# Mutating a minibinder against DNA gyrase inhibitory protein

The target is the DNA gyrase inhibitory protein from Gammaproteobacteria.

Target sequence: MNYEIKQEEKRTVAGFHLVGPWEQTVKKGFEQLMMWVDSKNIVPKEWVAVYYDNPDETPAEKLRCDTVVTVPGYFTLPENSEGVILTEITGGQYAVAGSSCSR

Starting binder sequence: MTQEELVEIVEELMADFGAELGAPGAIIAVVPEDEDDDDDDEVRLELIFPPGVSPEDIVAKYEAAARKLRELLRRR

Computed backbone of the complex, before any changes:
Amino acid sequence: MNYEIKQEEKRTVAGFHLVGPWEQTVKKGFEQLMMWVDSKNIVPKEWVAVYYDNPDETPAEKLRCDTVVTVPGYFTLPENSEGVILTEITGGQYAVAGSSCSR
Amino acid sequence: MTQEELVEIVEELMADFGAELGAPGAIIAVVPEDEDDDDDDEVRLELIFPPGVSPEDIVAKYEAAARKLRELLRRR
Repeated sequence: MNYEIKQEEKRTVAGFHLVGPWEQTVKKGFEQLMMWVDSKNIVPKEWVAVYYDNPDETPAEKLRCDTVVTVPGYFTLPENSEGVILTEITGGQYAVAGSSCSR
Repeated sequence: MTQEELVEIVEELMADFGAELGAPGAIIAVVPEDEDDDDDDEVRLELIFPPGVSPEDIVAKYEAAARKLRELLRRR
């Protein structure tokens, strides 16, 4: 299995920022995200989790994550999007490992 | 696969796997590929790390995530 150093374009993302044990908050976050996406008829490009902390060093109740979808750069939040963040994942060079299951 | 099925897979993969990443700033992206292909479980997995994560960690974490994703897809 290989990885590569790639220039990643910035991602405009919308979803939820959560604090707490990731096995609970990541699950809750994607549940809330799915409800929001469905209610607003959003067609997500990507489903994304961002993990901000090292679980070996950060107590579970303080772990931070985002559960988001990638949206076009022109995207704005619809009405009644309480609690939804709209932000960017910074572009730049990253180490990326990936593959398609069926392609 | 339906969007509901996809989100269930995403939830399980990313909730279980977050604790094992061990690298602040790690990003997991799952891309639905809903084309005319005959396979409803077309999914692309990307693990994206900031610079400085060791190659051994990247490879190990990717292999674990991909194995979990393949298992979850098989349960369709």

All structures and effects on binding described here are predicted by computation, and none has been measured.

## Trial 1: A15H

With A15H, in the binder's first helix, predicted affinity decreases. Ala15 nestles against the target's helical residues Glu23 and Val26, whereas histidine keeps only the Glu23 contact. Binder Gln3 and Val10 also lose touch with target Trp47, suggesting that the larger ring keeps the helix from seating closely. The starting sequence remains the working design.

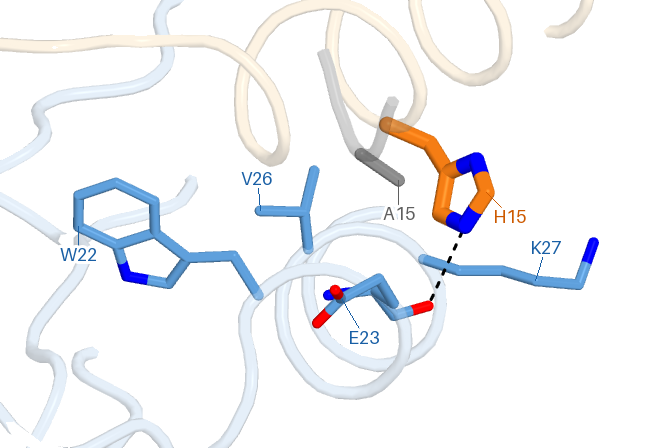
A15H with target Trp22, Glu23, Val26 and Lys27, showing the old side chain in gray, the new one in orange and the target's residues in blue. These views use one predicted model apiece and draw its polar contacts as dashes; only those that persist from model to model count as bonds in the text.

## Trial 2: V59E

The modelled interface improves with V59E, in the binder's second helix. Val59 only grazes target Met1 and Tyr3, while glutamate rests against Met1. Its greater length probably helps it reach the target's N-terminus, where its charged tip could stay in water. V59E enters the working design.

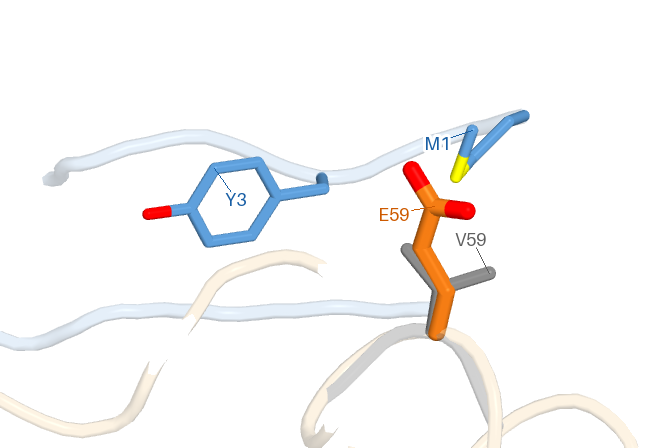
V59E beside target Met1 and Tyr3.

## Trial 3: L47V

L47V, in the binder's second strand, leaves predicted affinity about the same. Either residue makes a backbone hydrogen bond with target Ala97, as seems reasonable for two hydrophobic residues that suit a strand. Elsewhere, binder Pro51 gains contact with target Gln93, and binder Glu42 loses a hydrogen bond to target Ser100. The working design keeps leucine.

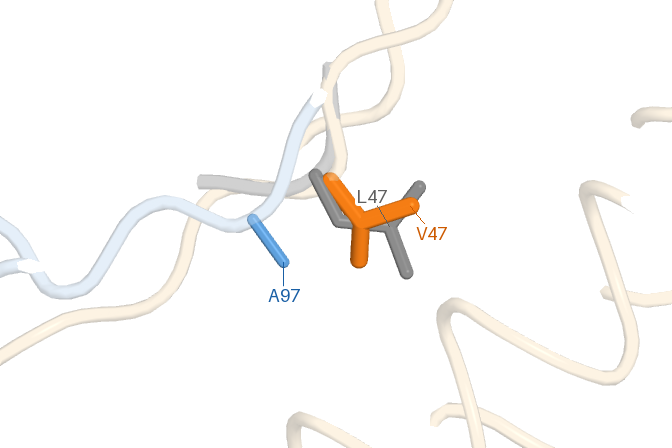
L47V next to target Ala97.

## Trial 4: P50F

P50F, in the loop after the binder's second strand, makes the modelled interaction much weaker. Proline merely brushes target Tyr94, while phenylalanine lies against both Tyr94 and Val50, and binder Val31 and Glu46 gain contacts too. However, binder Tyr62 loses its hydrogen bonds to target Ser99 and its contact with Gly98. The rigid proline may help position the following helix, so that the local gains come at a larger cost. Pro50 stays.

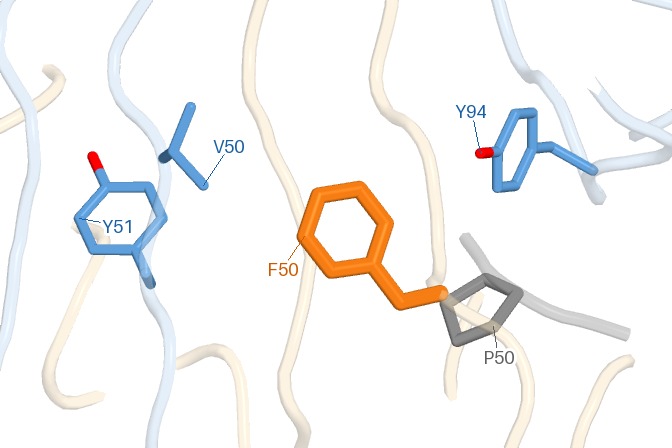
P50F with target Val50, Tyr51 and Tyr94.

## Trial 5: M14V

By the model, a binder with M14V in its first helix is less likely to bind. Met14 contacts target Phe30, Val48 and Ala49. Valine keeps the backbone hydrogen bond to target Tyr51 but trades Val48 for contacts with Val26 and Tyr51, while binder Ala15 loses target Val26. Contacts also appear elsewhere, so their number is a poor guide here. Methionine's flexible reach may fit better, and beta-branched valine is less at home in a helix. The mutation is dropped.

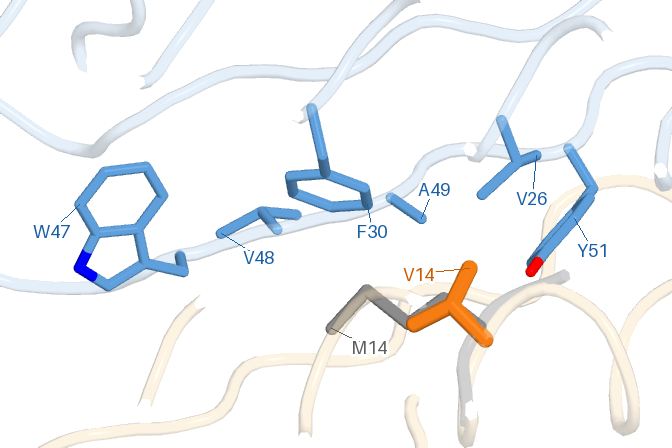
M14V among target Val26, Phe30, Trp47, Val48, Ala49 and Tyr51.

## Trial 6: P24E

Predicted affinity increases with P24E, in the loop before the binder's first strand. Both residues lie against the target's loop at Asp53 and Asn54, but glutamate adds a backbone-to-backbone hydrogen bond with Asp53. Proline lacks an amide hydrogen and restricts the chain, so the gain plausibly comes from freeing the backbone more than from adding charge. P24E is carried forward.

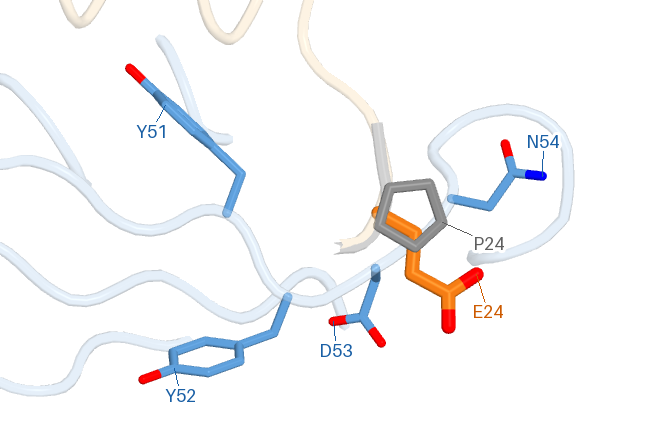
P24E alongside target Tyr51, Tyr52, Asp53 and Asn54.

## Trial 7: F49I

With F49I, in the binder's second strand, the modelled interface deteriorates sharply. The backbone hydrogen bond with target Ala95 survives. Farther away, binder Glu59 gains target Asn2, while binder Glu24 loses its hydrogen bond with target Asp53 and its contact with Asn54. The local contacts do not explain the drop, though the aromatic ring may support the binder's own fold. Phe49 is retained.

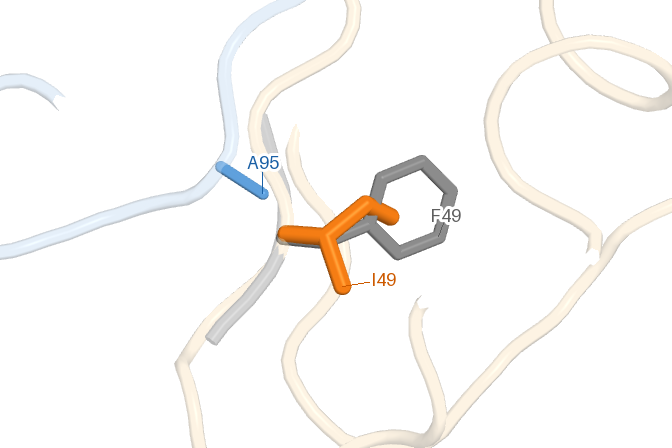
F49I next to target Ala95.

## Trial 8: I27E

I27E, in the binder's first strand, brings a large decrease in predicted affinity. Ile27 sits against target Val50, but glutamate meets target Val96 instead, and the binder adopts a different pose. Burying a carboxylate against a nonpolar side chain is costly, which probably disfavors the original arrangement. The working design keeps Ile27.

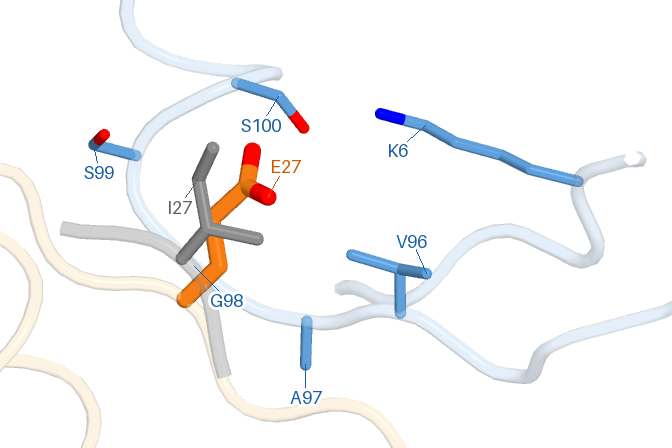
I27E, with the old binder laid onto the new pose, near target Lys6 and Val96 through Ser100.

## Trial 9: I28V

The modelled interaction gets stronger with I28V, also in the binder's first strand. Valine preserves the backbone hydrogen bond with target Ala49 and the contact with Tyr51, but gives up isoleucine's side-chain contact with Ala49. Binder Arg70 also loses target Cys101. These losses do not explain a gain; perhaps the smaller side chain lets the strands settle with less crowding. I28V joins the working design.

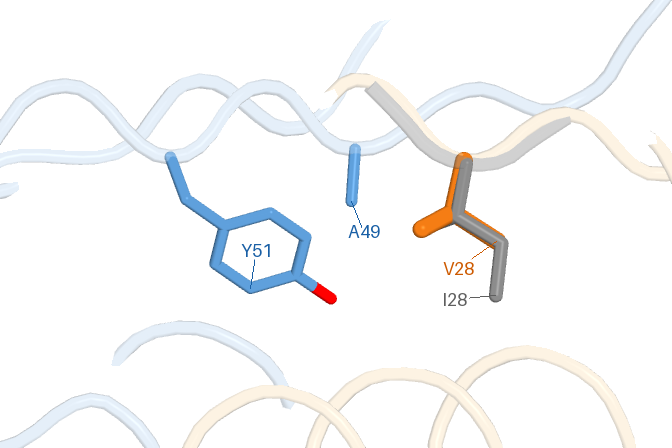
I28V with target Ala49 and Tyr51.

## Trial 10: E46D

After E46D, in the binder's second strand, predicted affinity is essentially unchanged. Binder Glu46 forms a salt bridge with target Arg11 but also lies near the target's negatively charged Glu8 and Glu46. The shorter aspartate has none of these interactions and only skims target Ala97, Gly98 and Ser99. Lost attraction and relieved repulsion may roughly cancel. Glutamate stays.

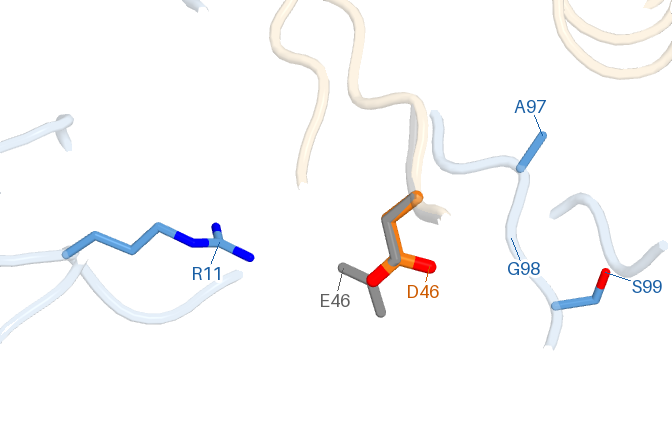
E46D with target Arg11, Ala97, Gly98 and Ser99.

## Trial 11: L47D

L47D, in the second strand, makes the binder far less likely to bind, by the model. Leu47 pairs its backbone with target Ala97, whereas the aspartate variant cannot be placed on the target with confidence. Aspartate is charged and a poor strand former, so it may undermine the structure that presents this backbone. The mutation is discarded.

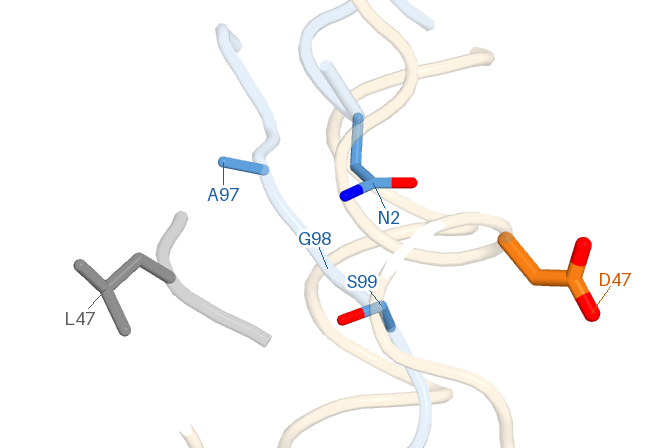
L47D, laid onto the earlier design's pose, with target Asn2, Ala97, Gly98 and Ser99.

## Trial 12: D41W

The modelled interface deteriorates greatly with D41W, in the loop before the binder's second strand. Asp41 forms a salt bridge with target Arg103, while tryptophan lies against target Ser99 and Cys101. The pose shifts: the second strand gains contacts, but binder Gln3 loses target Met34 and Trp47, and binder Val10 loses Trp47 too. Both the missing charge pair and the added bulk could contribute. Asp41 remains.

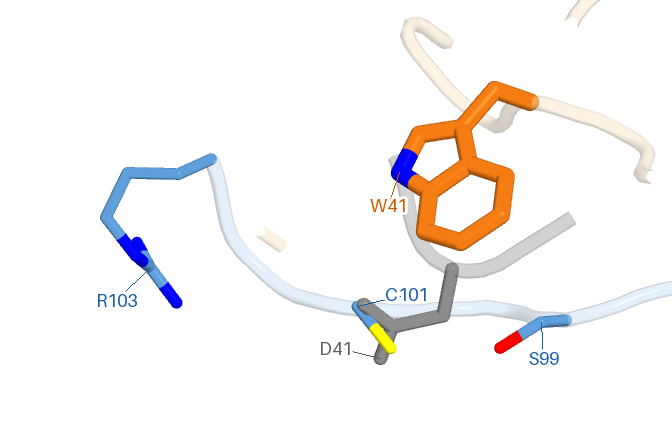
D41W, with the old binder laid onto the new pose, near target Ser99, Cys101 and Arg103.

## Trial 13: E24P

E24P restores the binder's original loop proline, and predicted affinity decreases. The contacts with target Asp53 and Asn54 persist, but the backbone hydrogen bond with Asp53 disappears. This mirrors trial 6, now with binder Val28 present, and supports the inference that the bond matters. The working design keeps Glu24.

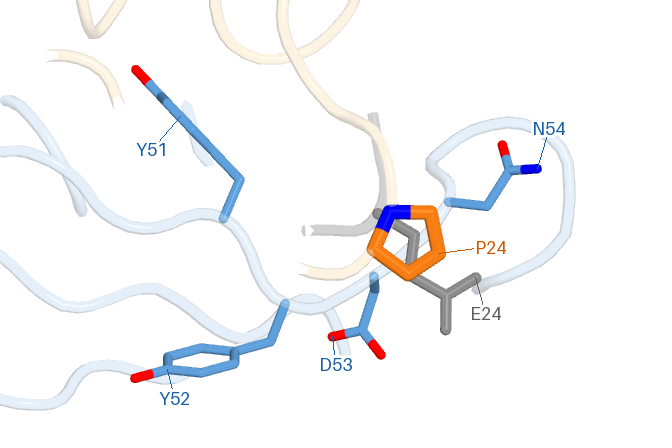
E24P alongside target Tyr51, Tyr52, Asp53 and Asn54.

## Trial 14: E42V

With E42V, just before the binder's second strand, the modelled interaction is about as strong as before. Glutamate rests against target Ser100 and Ser102, while valine makes only glancing contact with them and Cys101. The close contacts of this loop side chain therefore seem to contribute little. E42V is not adopted.

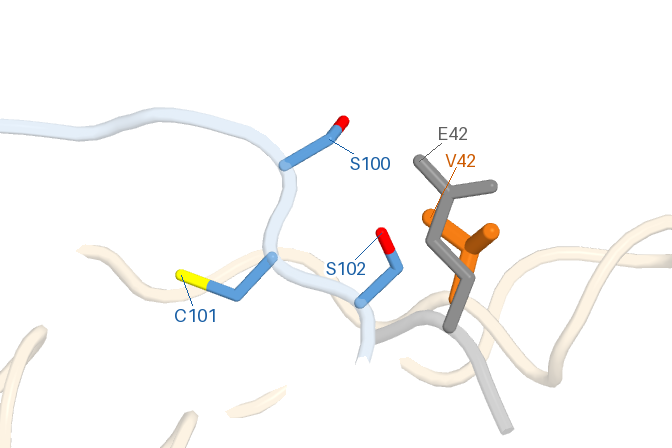
E42V with target Ser100, Cys101 and Ser102.

## Trial 15: L47N

Predicted affinity decreases steeply with L47N, in the binder's second strand. Where leucine hydrogen-bonds to the backbone of target Ala97, asparagine yields no reliable binding arrangement. Since asparagine is neutral, charge alone cannot account for the losses at this position. With valine tolerated and both polar residues disfavored, the likely requirement is a hydrophobic side chain suited to a strand. Leu47 stays.

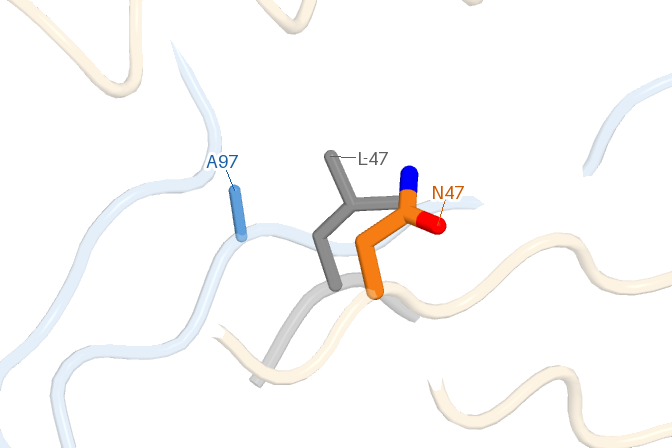
L47N, laid onto the earlier design's pose, next to target Ala97.

## Trial 16: L6Y

L6Y, in the binder's first helix, leaves the modelled interaction far weaker. Leu6 has only marginal contact with target Trp47, and tyrosine finds no lasting partner on the target. Binder Leu21, Gly22 and Ala26 gain contacts, but binder Gln3 loses target Met34 and Trp47, and binder Val10 loses target Phe30. The bulkier ring may disturb how the helix sits. Leucine is kept.

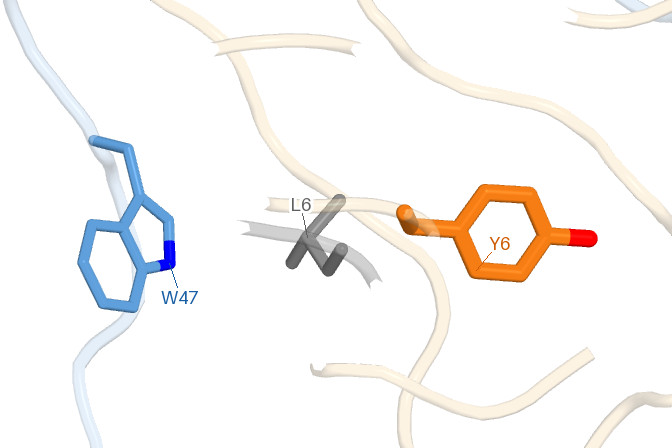
L6Y near target Trp47.

## Trial 17: V31T/E35P

The modelled interface improves with V31T/E35P, in the binder's first strand and the loop after it. Thr31 contacts target Glu46, as valine does. Binder Glu35 has no stable target contact, whereas Pro35 lightly touches target Val43, and binder Arg76 gains a backbone hydrogen bond to target Arg103. A hydroxyl may suit the acidic neighbor, and proline may steady the loop, but neither mutation is tested alone, so neither can take the credit. Both enter the working design.

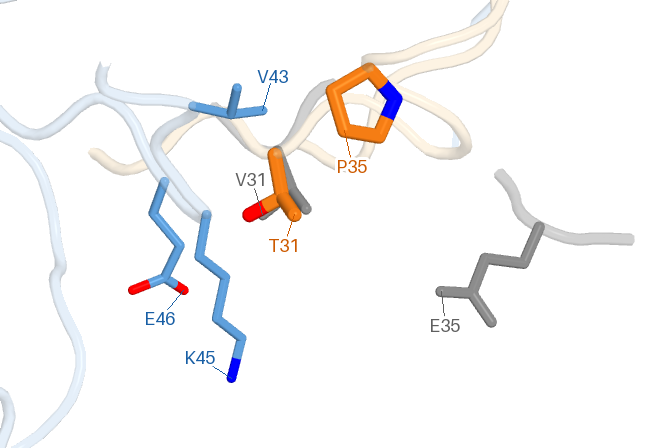
V31T/E35P with target Val43, Lys45 and Glu46.

## The final design

The best design carries P24E/I28V/V31T/E35P/V59E. Its predicted affinity is far higher than that of the starting binder, and its interface is modelled with confidence.

Final binder sequence: MTQEELVEIVEELMADFGAELGAEGAIVAVTPEDPDDDDDDEVRLELIFPPGVSPEDIEAKYEAAARKLRELLRRR

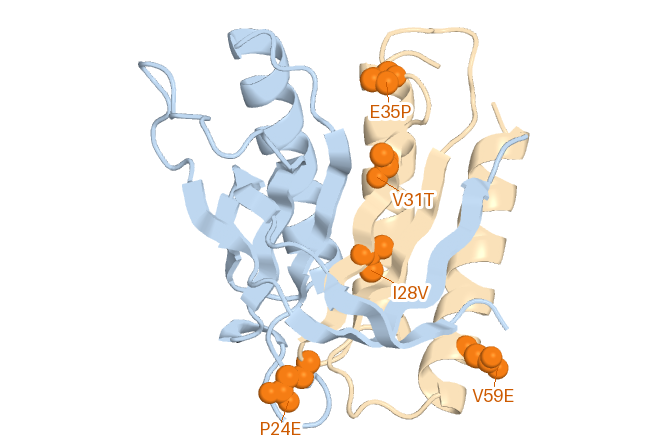
The whole final complex, with the target in pale blue, the binder in pale orange and the side chains that differ from the start as orange spheres.

## What this target wants from a binder

The predictions favor backbone pairing along two stretches of the target. Binder Gly25, Ala26, Val28 and Val30 pair with target Tyr51, Ala49 and Trp47, and binder Glu24 extends this to target Asp53, as proline does not. Binder Val43, Leu45, Leu47 and Phe49 pair with target Cys101, Ser99, Ala97 and Ala95. Side chains still matter in these binder strands: the model prefers hydrophobic isoleucine at 27, compact valine at 28, leucine or valine at 47 and aromatic phenylalanine at 49.

The binder's first helix covers target Phe30, Met34 and Trp47, and is predicted to do better with leucine at 6, flexible methionine at 14 and small alanine at 15 than with the replacements tried. In its second helix, Glu59 reaches target Met1 and Tyr62 hydrogen-bonds to target Ser99. Binder Thr31 and Pro35 are favored as a pair, while positions 42 and 46 tolerate the substitutions tested.

The predictions argue against a negative charge at binder position 27, short polar side chains at 47, proline at 24, and bulky rings at 6, 15, 41 or 50. A ring can gain contacts locally while others vanish far away, so the favored binder keeps both strands and both helices seated together.